# Tuning an antibody against a bacterial DNA ligase

## The starting design and how it sits

The target is DNA ligase from Enterobacteriaceae, an enzyme that seals breaks in the DNA backbone. The sequence used may be only one domain of it.

Target sequence: MEPIEQQLTELRTTLRHHEYLYHVMDAPEIPDAEYDRLMRELRELEAQRPDLITPDSPTQRVARRR

The binder is an antibody Fv, a heavy-chain variable domain (H:) paired with a light-chain one (L:). Residues are numbered sequentially along each chain.

Starting binder sequences: VH: QVQLQESGPGLVKPSETLSLTCTVSGGSISSSTSEWGWIRQPPGKGLEWIGSIHFFGITLYNPSLKSRVTISVDTSKNQFSLKMNSMTAADTAVYYCARGKFTPKPGVPDIFSLYFDYWGQGTLVTVSS VL: QSALTQPPSVSGAPGQRVAISCTGSSADIGSGLIVHWYQQLPRTAPKLLIYGNDKRPSGVPDRFSGSQSGTSASLVITGLQPEDEADYFCQSYVLRIIRSVFGTGTKVTVL

In silico complex, binder last:
Amino acid sequence: MEPIEQQLTELRTTLRHHEYLYHVMDAPEIPDAEYDRLMRELRELEAQRPDLITPDSPTQRVARRR
Amino acid sequence: QVQLQESGPGLVKPSETLSLTCTVSGGSISSSTSEWGWIRQPPGKGLEWIGSIHFFGITLYNPSLKSRVTISVDTSKNQFSLKMNSMTAADTAVYYCARGKFTPKPGVPDIFSLYFDYWGQGTLVTVSS
Amino acid sequence: QSALTQPPSVSGAPGQRVAISCTGSSADIGSGLIVHWYQQLPRTAPKLLIYGNDKRPSGVPDRFSGSQSGTSASLVITGLQPEDEADYFCQSYVLRIIRSVFGTGTKVTVL
């Protein structure tokens, strides 16, 4: 696995964990600004390697319901 | 590469508060994909997860310890800390800090798990009168 | 609440194969089980050996392998070496209760 593939996997999974805490568990929310920063970081990595964008990436979802 | 080092007192009196610090070197505590955890091991026994923190302050705690545990981060010092109130003899253990990462189940990205890839050397904390 | 059960000990001669089981005891652990393994040499910190059921970090010999099926996982050591004598712990993260859980531990003895 390439280093950037590992980075993408870690970042996507980190975002999914925060989403799980927010939507499924009564756990503290991360600030919206920090969630947005993580999403920008993910989008930047995907822009470097568009061939590594997956259909299940957080960036590819229809708007997340709150 | 990333190295972690625990520091704090080796002896704590019953009912007092344990305070430990983990210093991170060779990497940043502000990593967007890292969790920072505390795990303990009573002498000759198994491992018990205490809790984990992301650098912007979101914490997860072992429910059996949550009422007396606080984990915090100081990004300016590249450190995270553990406070545990109301110490008893049962809390005598080696205390480890560790870096955590998430990994998904292949093909099922909504199923994932936290693992600890770098560990400190551990520090023995004895609770004794 | 949930625990991961391991045999207390296993043994083998140099060059042999040993296997260590890690079994979830409840539905909480069995759903989507992902197991990680740590080696703890005497008087040292645990070291990551296997993560994500079967992934080996850089520097871990390929004689260590992991697998998972149902509510159980297995660590296999082939070509057993004297330096493999250690305690081995499995660990999982139980999403439903947001808890990291370690196994009971297995001592490997090299005969």
């Amino acid at each position: 696995m390439e280093p950037i593939e590992q980075q993408l996997t870690e970042l996507r999974t980190t975002l999914r964990h925060h989403e799980y805490l927010y939507h499924v568990m009564d756990a503290p929310e991360i600030p919206d600004a920090e969630y947005d920063r993580l999403m920008r970081e993910l989008r930047e990595l995907e822009a470097q390697r568009p061939d590594l964008i997956t259909p299940d990436s957080p960036t590819q979802r229809v708007a997340r319901r709150r | 590469q990333v190295q972690l080092q625990e520091s704090g007192p080796g002896l704590v009196k019953p009912s007092e508060t344990l305070s430990l610090t983990c210093t991170v070197s060779g990497g940043s505590i502000s990593s967007s994909t890292s969790e920072w955890g505390w795990i303990r091991q009573p002498p000759g026994k198994g491992l018990e997860w205490i809790g984990s923190i992301h650098f912007f302050g979101i914490t997860l705690y072992n429910p059996s310890l949550k009422s007396r545990v606080t984990i915090s981060v100081d990004t300016s010092k590249n450190q995270f800390s553990l406070k545990m109130n109301s110490m008893t003899a049962a809390d005598t253990a080696v205390y480890y800090c560790a870096r955590g990462k998430f990994t998904p189940k292949p093909g099922v990205p909504d199923i994932f798990s936290l693992y600890f890839d770098y560990w400190g050397q551990g520090t023995l904390v004895t609770v004794s009168s | 609440q949930s625990a991961l059960t391991q045999p207390p000990s296993v043994s083998g001669a140099p060059g042999q194969r040993v296997a260590i089981s890690c079994t979830g005891s409840s539905a909480d652990i069995g759903s989507g089980l992902i197991v990680h393994w740590y080696q703890q040499l005497p008087r040292t910190a645990p070291k990551l050996l296997i993560y994500g059921n079967d992934k080996r970090p850089s520097g871990v010999p390929d004689r260590f392998s992991g697998s998972q099926s149902g509510t159980s996982a297995s660590l296999v050591i082939t070509g057993l070496q004297p330096e493999d004598e250690a305690d081995y712990f499995c660990q999982s993260y139980v999403l439903r209760i947001i808890r990291s859980v370690f196994g009971t531990g297995t001592k490997v003895t090299v005969l």

Every structure and every binding outcome below was computed from modelled interfaces; nothing was measured.

The modelled site is mostly helical and mixes greasy, acidic and basic residues. In CDR-H2, H:Phe56 lay against target His18, Ile30 and Glu34, while H:Ile58 and H:Leu60 touched Ile30 and Leu21. In CDR-H3, H:Lys101 formed a salt bridge with target Glu10, and H:Phe102 and H:Phe112 covered Thr13 and His17. In CDR-L3, L:Tyr93 hydrogen-bonded to His17, the backbone of L:Leu95 bonded to Tyr20, and L:Ile98 rested on Tyr20, Leu21 and Met25.

Each trial below altered the best design so far, called the current lead. Try to guess each result from the mutations before reading on.

## Trial 1: L:Y93H

This mutation replaced a CDR-L3 tyrosine with histidine. The binder bearing L:Y93H was predicted to stick to the target far worse than the starting design, which remained the current lead. L:Tyr93 had both hydrogen-bonded to target His17 and lain against it. The model could not settle on a placement for the variant, so its new contacts cannot be read. Histidine's smaller ring may simply have covered His17 less well.

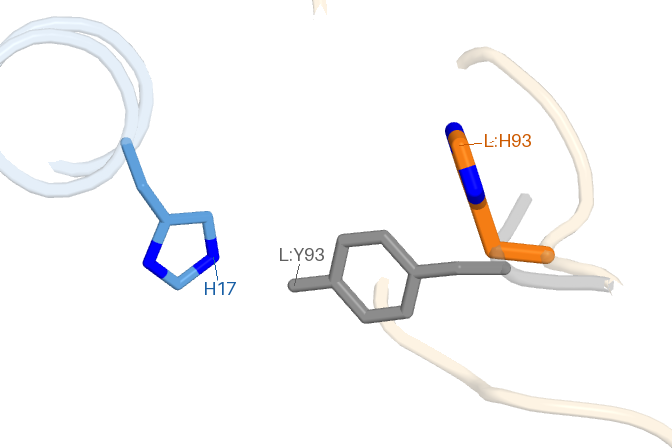
Close-up of L:Y93H near target His17, with the old side chain gray, the new one orange and the target blue; the variant is laid onto the earlier design's pose. Only one of the repeated predictions is pictured each time, with dashes for its possible hydrogen bonds; some don't hold up in repeat predictions, and the text doesn't count them.

## Trial 2: L:I98V

This mutation trimmed one carbon from a CDR-L3 side chain. Given L:I98V, the model would expect improved binding, and the variant became the current lead. L:Val98 touched the same target residues as the isoleucine had: Tyr20, Leu21 and Met25. The listed contacts therefore do not explain the gain.

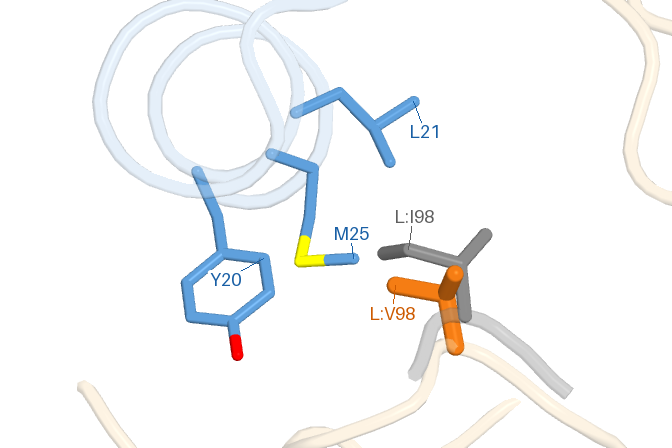
Close-up of L:I98V beside target Tyr20, Leu21 and Met25.

## Trial 3: H:E35I and H:H54Y

One mutation fell in CDR-H1 and the other in CDR-H2. Versus the current lead, the double variant was probably the stronger binder, and it took over as lead. H:His54 had touched only target His18; H:Tyr54 reached both His17 and His18 and hydrogen-bonded to His17. Position H:35 had no steady target contact before or after. The larger aromatic ring at H:54 plausibly helped, but the two mutations were not separated.

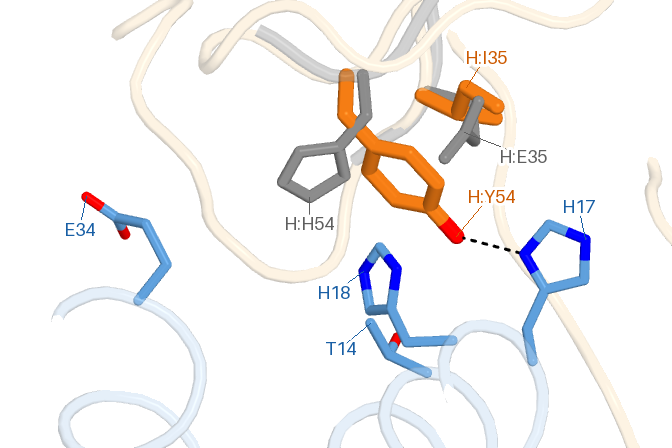
Close-up of H:H54Y and H:E35I, with target Thr14, His17, His18 and Glu34.

## Trial 4: H:S32N, H:F102L and L:R96I

These mutations touched CDR-H1, CDR-H3 and CDR-L3. The binder bearing all three was predicted to stick far worse than the current lead, which was kept. Yet H:Asn32 still touched target Leu38, as serine had, and H:Leu102 still covered Thr13 and His17. L:Arg96 had made only marginal contact, whereas the backbone of L:Ile96 hydrogen-bonded to Tyr20. The contacts do not account for the large drop, and no single mutation can be blamed.

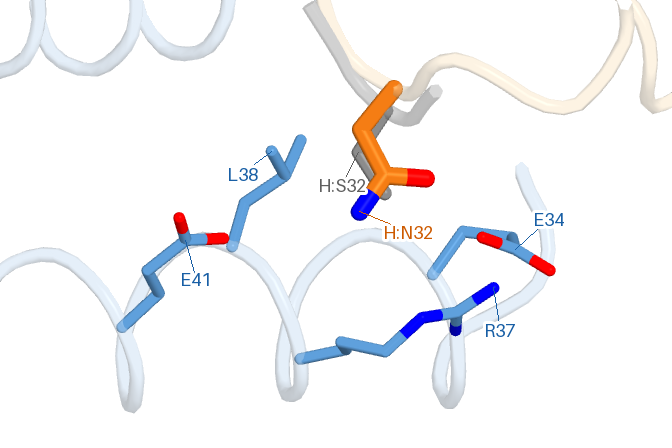
Close-up of H:S32N near target Glu34, Arg37, Leu38 and Glu41.

## Trial 5: H:T33D, H:P104I and L:Y51R

This set changed CDR-H1, CDR-H3 and a light-chain framework position. Given these three mutations, the model would expect strongly diminished binding, so the lead did not change. H:Thr33 had rested on target Glu10 and Leu11, and H:Pro104 on Thr9, while L:Tyr51 had only grazed Gln6. No reliable placement emerged for the variant. Aspartate would bring a negative charge towards Glu10, so repulsion may have contributed, though the other two mutations could matter as well.

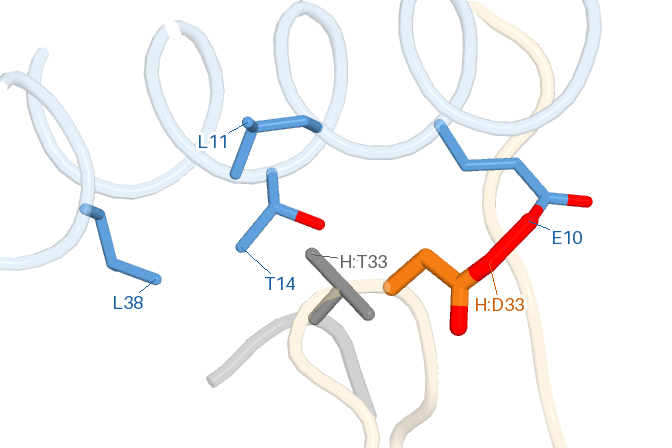
Close-up of H:T33D, with target Glu10, Leu11, Thr14 and Leu38.

## Trial 6: H:F56I and L:V98I

Here a CDR-H2 phenylalanine became isoleucine, and L:98 in CDR-L3 returned to isoleucine. Versus the current lead, this variant was probably a far weaker binder, and it was set aside. H:Phe56 had covered target His18, Ile30, Pro31 and Glu34; H:Ile56 kept only Ile30 and Glu34. L:Ile98 meanwhile added Tyr20 to its contacts with Leu21 and Met25. The smaller, non-aromatic side chain at H:56 may have left too much uncovered, although the pair was tested only together.

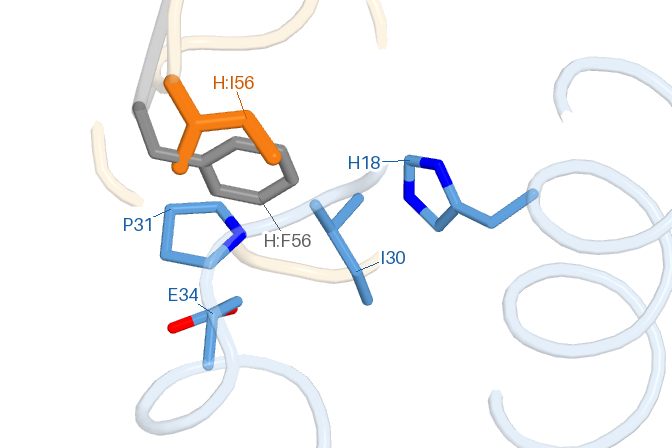
Close-up of H:F56I against target His18, Ile30, Pro31 and Glu34.

## Trial 7: H:F56K, H:K101R and H:F112E

Two aromatic residues became charged, and one basic residue was exchanged for another. The binder bearing this trio was predicted to stick far worse than the current lead, which stood. H:Phe56 had its broad CDR-H2 patch, H:Lys101 its salt bridge with target Glu10, and H:Phe112 its contacts with Thr13, Arg16 and His17. None of the three replacements could be placed reliably. Swapping two greasy rings for charges probably cost packing, but the trial cannot divide the blame.

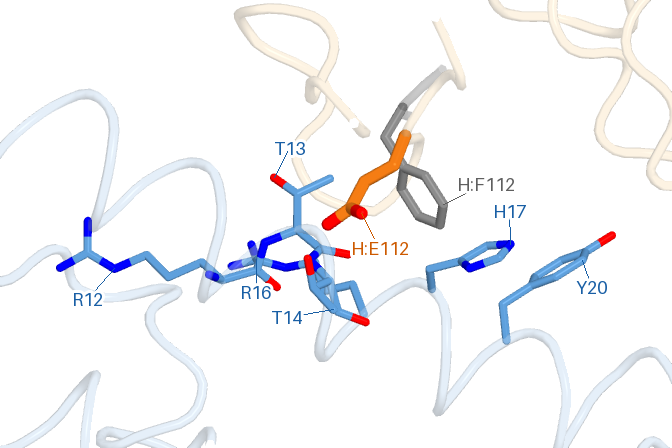
Close-up of H:F112E, laid onto the earlier design's pose, near target Arg12, Thr13, Thr14, Arg16, His17 and Tyr20.

## Trial 8: H:F56Y and H:T103V

This pair added a hydroxyl in CDR-H2 and removed one in CDR-H3. Given both mutations, the model would expect binding to be about unaltered, so the lead was retained. H:Tyr56 still covered target His18, Ile30 and Glu34, gave up Pro31, and gained a hydrogen bond to His18. H:Thr103 had barely met Thr13, and H:Val103 had no steady contact. The new bond may have been offset by small losses elsewhere.

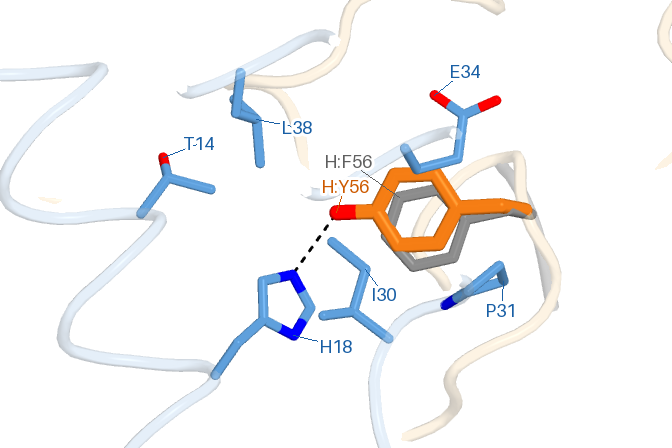
Close-up of H:F56Y with target Thr14, His18, Ile30, Pro31, Glu34 and Leu38.

## Trial 9: H:F56Y, L:V94I and L:V98I

The CDR-H2 tyrosine was tried again, this time with two CDR-L3 valines changed to isoleucine. Versus the current lead, the triple variant was probably the stronger binder, and it became the new lead. H:Tyr56 again hydrogen-bonded to target His18. L:Ile98 touched Tyr20, Leu21 and Val24, while L:94 had no steady contact in either form. Elsewhere, H:Ser32 gained hydrogen bonds to Arg37 and Glu41, and H:Thr33 gained one to Glu10. This fuller polar network may explain the gain, which belongs to the set rather than to any one mutation.

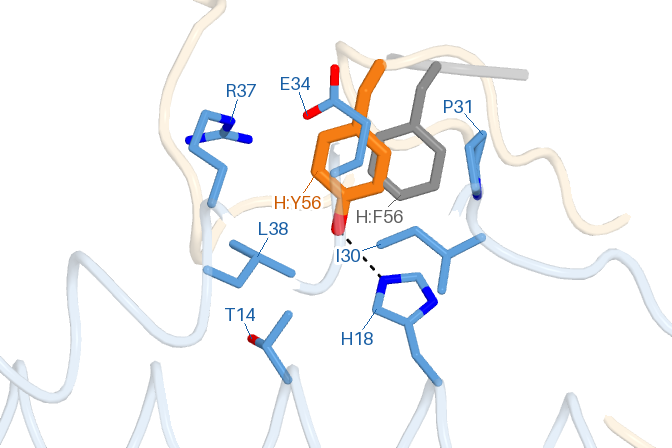
Close-up of H:F56Y with target Thr14, His18, Ile30, Pro31, Glu34, Arg37 and Leu38.

## Trial 10: H:Y56F

This mutation removed only the hydroxyl at H:56. The binder bearing H:Y56F was predicted to stick far worse than the current lead, which was left in place. H:Phe56 regained target Pro31 but lost the hydrogen bond to His18. The bonds from H:Ser32 to Glu41 and from H:Thr33 to Glu10 disappeared too. In this background the hydroxyl seems to matter, perhaps by supporting the surrounding polar contacts.

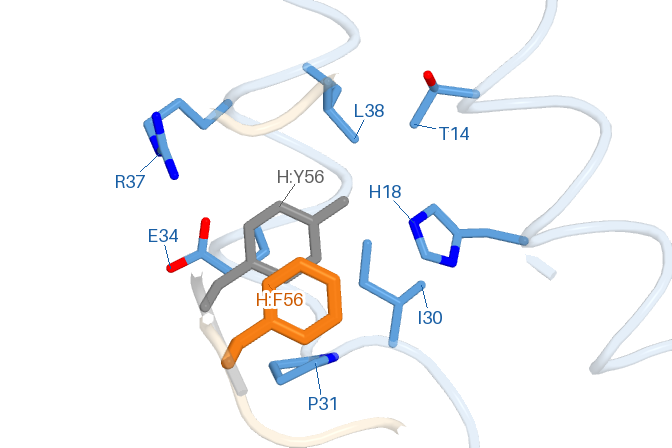
Close-up of H:Y56F with target Thr14, His18, Ile30, Pro31, Glu34, Arg37 and Leu38.

## Trial 11: H:P109Y, L:Y51F and L:I98F

Larger rings went into CDR-H3 and CDR-L3, and a framework tyrosine lost its hydroxyl. Given these mutations, the model would expect far poorer binding, so the lead carried on. The whole binder shifted on the target. H:Pro109 had touched target Arg16 and Asp56, and L:Ile98 had touched Tyr20, Leu21 and Val24; their replacements held no steady contact. Added bulk may have disturbed the fit, but which position was responsible is unknown.

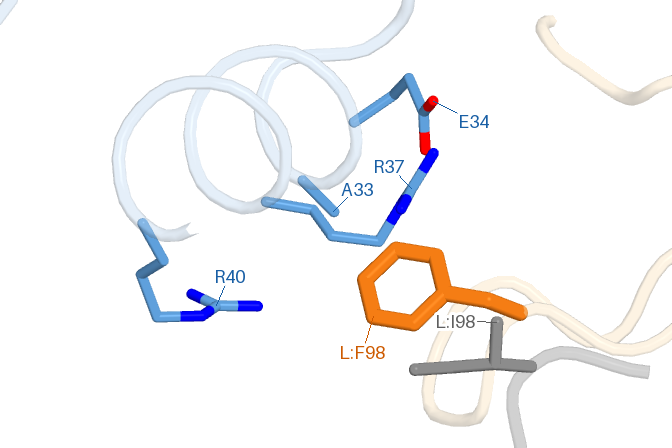
Close-up of L:I98F, with the old binder laid onto the new pose and target Ala33, Glu34, Arg37 and Arg40 drawn.

## Trial 12: H:S32N, H:Y54I and H:P109F

This trial changed all three heavy-chain CDRs. Versus the current lead, the variant was probably a much weaker binder, and it was not adopted. H:Ser32 had hydrogen-bonded to target Arg37 and Glu41, H:Tyr54 had covered Thr14, His17 and His18, and H:Pro109 had touched Arg16 and Asp56. The model gave no dependable placement for the replacements. Isoleucine cannot provide tyrosine's hydroxyl or ring, a likely cost, though one shared with two other mutations.

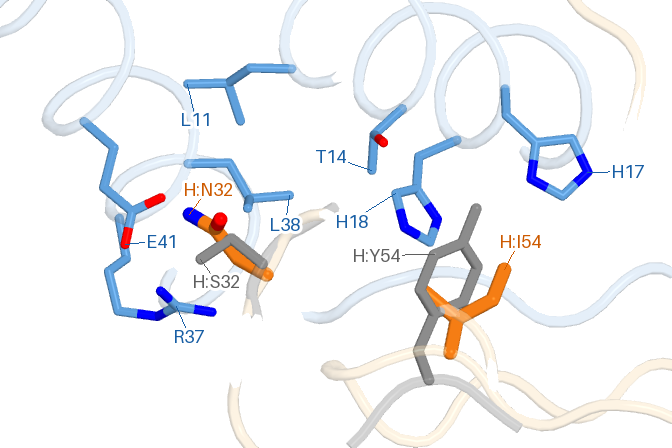
Close-up of H:Y54I and H:S32N, laid onto the earlier design's pose, near target Leu11, Thr14, His17, His18, Arg37, Leu38 and Glu41.

## Trial 13: H:Y54R

A CDR-H2 tyrosine became a long, positively charged arginine. The binder bearing H:Y54R was predicted to stick far worse than the current lead, which was unchanged. H:Arg54 made only faint contact with target Thr14, His17 and His18, and the hydrogen bond to His17 was gone. Length alone apparently did not replace the aromatic ring.

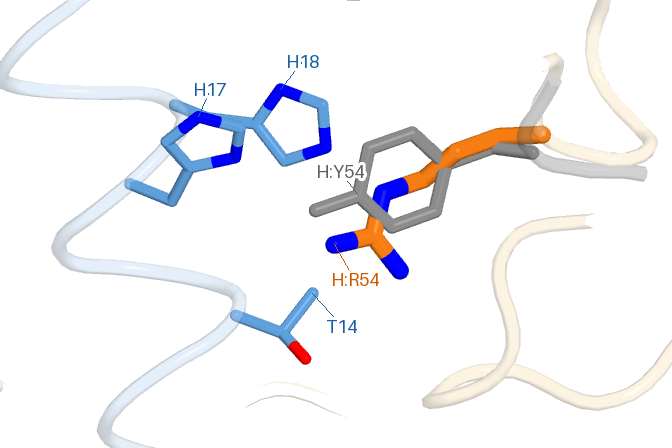
Close-up of H:Y54R with target Thr14, His17 and His18.

## Trial 14: H:Y54D

The same position now received a short, acidic side chain. Given H:Y54D, the model would expect severely diminished binding, and the lead stayed put. H:Asp54 only brushed target His18, losing Thr14 and His17. Hydrogen bonds from H:Ser32 to Arg37 and from H:Thr33 to Glu10 also vanished. Aspartate is probably too small to cover what tyrosine had covered.

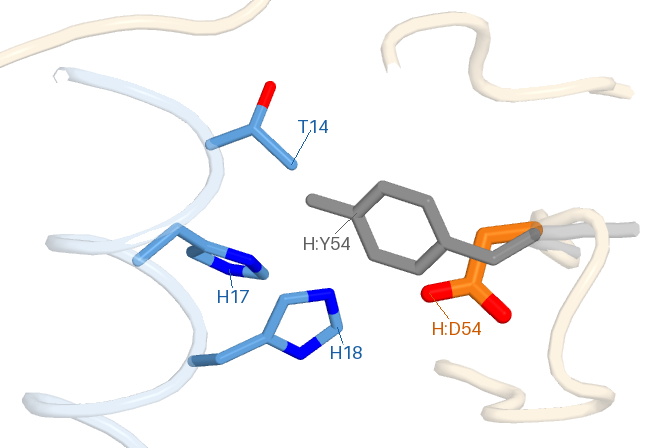
Close-up of H:Y54D with target Thr14, His17 and His18.

## Trial 15: H:Y54E and H:Y56F

Both CDR-H2 tyrosines changed, one to glutamate and one to phenylalanine. Versus the current lead, the double variant was probably a far weaker binder, so it was dropped. H:Glu54 hydrogen-bonded to target His18 but lost its packing on Thr14, His17 and His18. H:Phe56 kept Ile30 and Glu34 and gained Pro31, but lost His18 altogether. One new hydrogen bond evidently did not make up for the lost aromatic contact, though the pair leaves the shares unresolved.

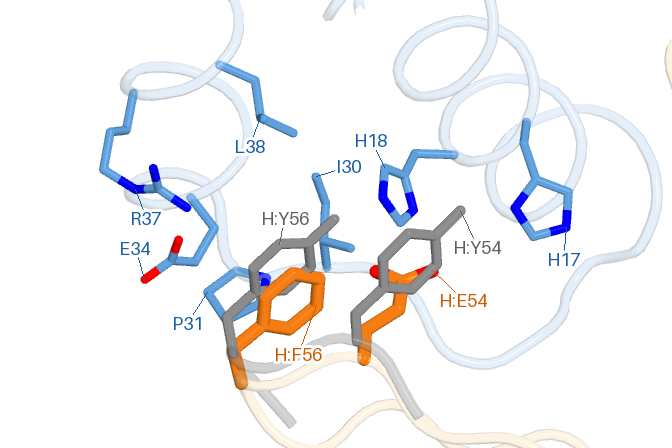
Close-up of H:Y56F and H:Y54E with target His17, His18, Ile30, Pro31, Glu34, Arg37 and Leu38.

## Trial 16: H:F112I

A CDR-H3 phenylalanine became the smaller isoleucine. The binder bearing H:F112I was predicted to stick to the target worse than the current lead, which held its place. H:Ile112 still touched target Thr13 and His17 but lost Arg16. Hydrogen bonds from H:Ser32 to Arg37 and from H:Thr33 to Glu10 were lost as well. The reduced, non-aromatic surface is a plausible cause.

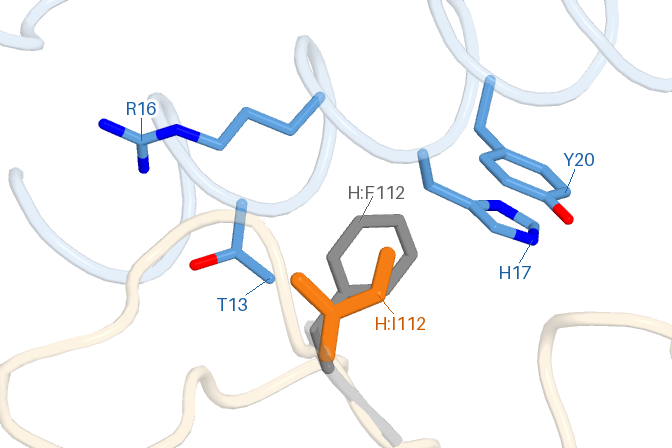
Close-up of H:F112I with target Thr13, Arg16, His17 and Tyr20.

## Trial 17: H:T33F and H:F55L

A CDR-H1 threonine gained a ring, and a CDR-H2 phenylalanine lost one. Given both mutations, the model would expect much weaker binding, so the lead was not replaced. H:Phe33 touched target Gln7, Glu10 and Leu11 but lost threonine's hydrogen bond to Glu10. H:Leu55 lost contact with Arg37, and H:Tyr54 let go of Thr14, His18 and its bond to His17. Bulk at H:33 may have displaced its neighbours, but H:F55L could also have contributed.

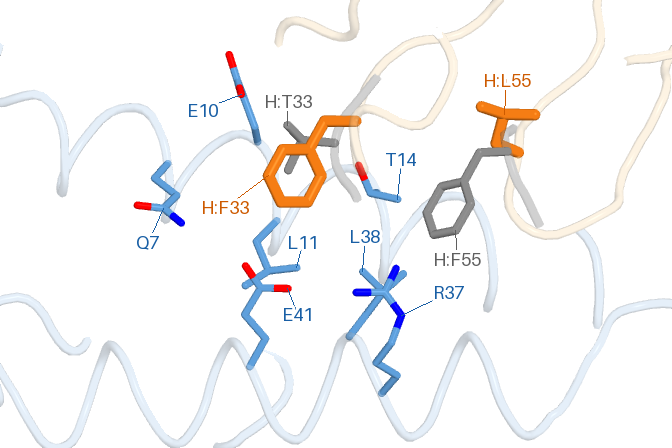
Close-up of H:T33F and H:F55L with target Gln7, Glu10, Leu11, Thr14, Arg37, Leu38 and Glu41.

## The best design

The best design was the variant from Trial 9, predicted to bind far better than the start. It differed from the start by H:E35I, H:H54Y, H:F56Y and L:V94I; L:98 had gone to valine and back to isoleucine.

Final binder sequences: VH: QVQLQESGPGLVKPSETLSLTCTVSGGSISSSTSIWGWIRQPPGKGLEWIGSIYFYGITLYNPSLKSRVTISVDTSKNQFSLKMNSMTAADTAVYYCARGKFTPKPGVPDIFSLYFDYWGQGTLVTVSS VL: QSALTQPPSVSGAPGQRVAISCTGSSADIGSGLIVHWYQQLPRTAPKLLIYGNDKRPSGVPDRFSGSQSGTSASLVITGLQPEDEADYFCQSYILRIIRSVFGTGTKVTVL

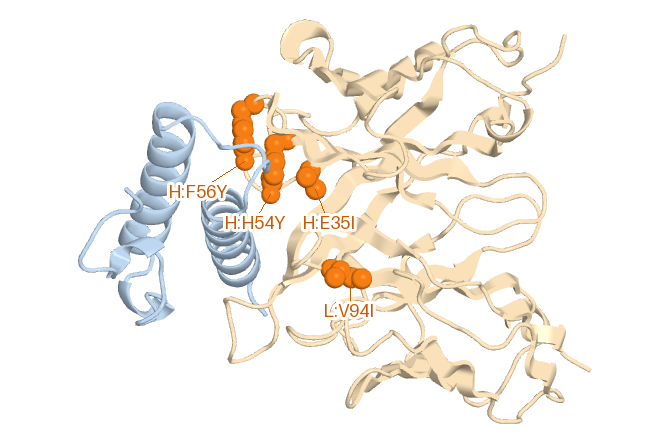
The whole final complex, with the target pale blue, the binder pale orange and the side chains that differ from the start shown as orange spheres.

## What this target wants from a binder

The predictions favored aromatic side chains with a hydroxyl in CDR-H2. Tyrosine at H:54 covered target Thr14, His17 and His18; arginine and aspartate each failed there alone, and isoleucine and glutamate failed in combinations. At H:56, tyrosine suited His18, Ile30 and Glu34. Phenylalanine was far worse in the final background, though an earlier swap to tyrosine, paired with H:T103V, had made little difference.

Elsewhere, tyrosine at L:93 was favored over histidine beside His17, and phenylalanine at H:112 over isoleucine beside Thr13, Arg16 and His17. L:98 suited a mid-sized greasy side chain: valine and isoleucine each appeared in a lead, with the preference depending on background, while phenylalanine appeared only in a failed combination.

Other lessons are more tentative. Small, polar threonine at H:33 fitted beside Glu10, while aspartate and phenylalanine failed there in company. Serine at H:32 and proline at H:109 were likewise replaced only in failed groups. Lysine at H:101 paired with Glu10, but arginine never had a test of its own. The predictions favor keeping these residues, avoiding acidic groups near Glu10, and not giving up aromatic cover over His17 and His18 for charge alone.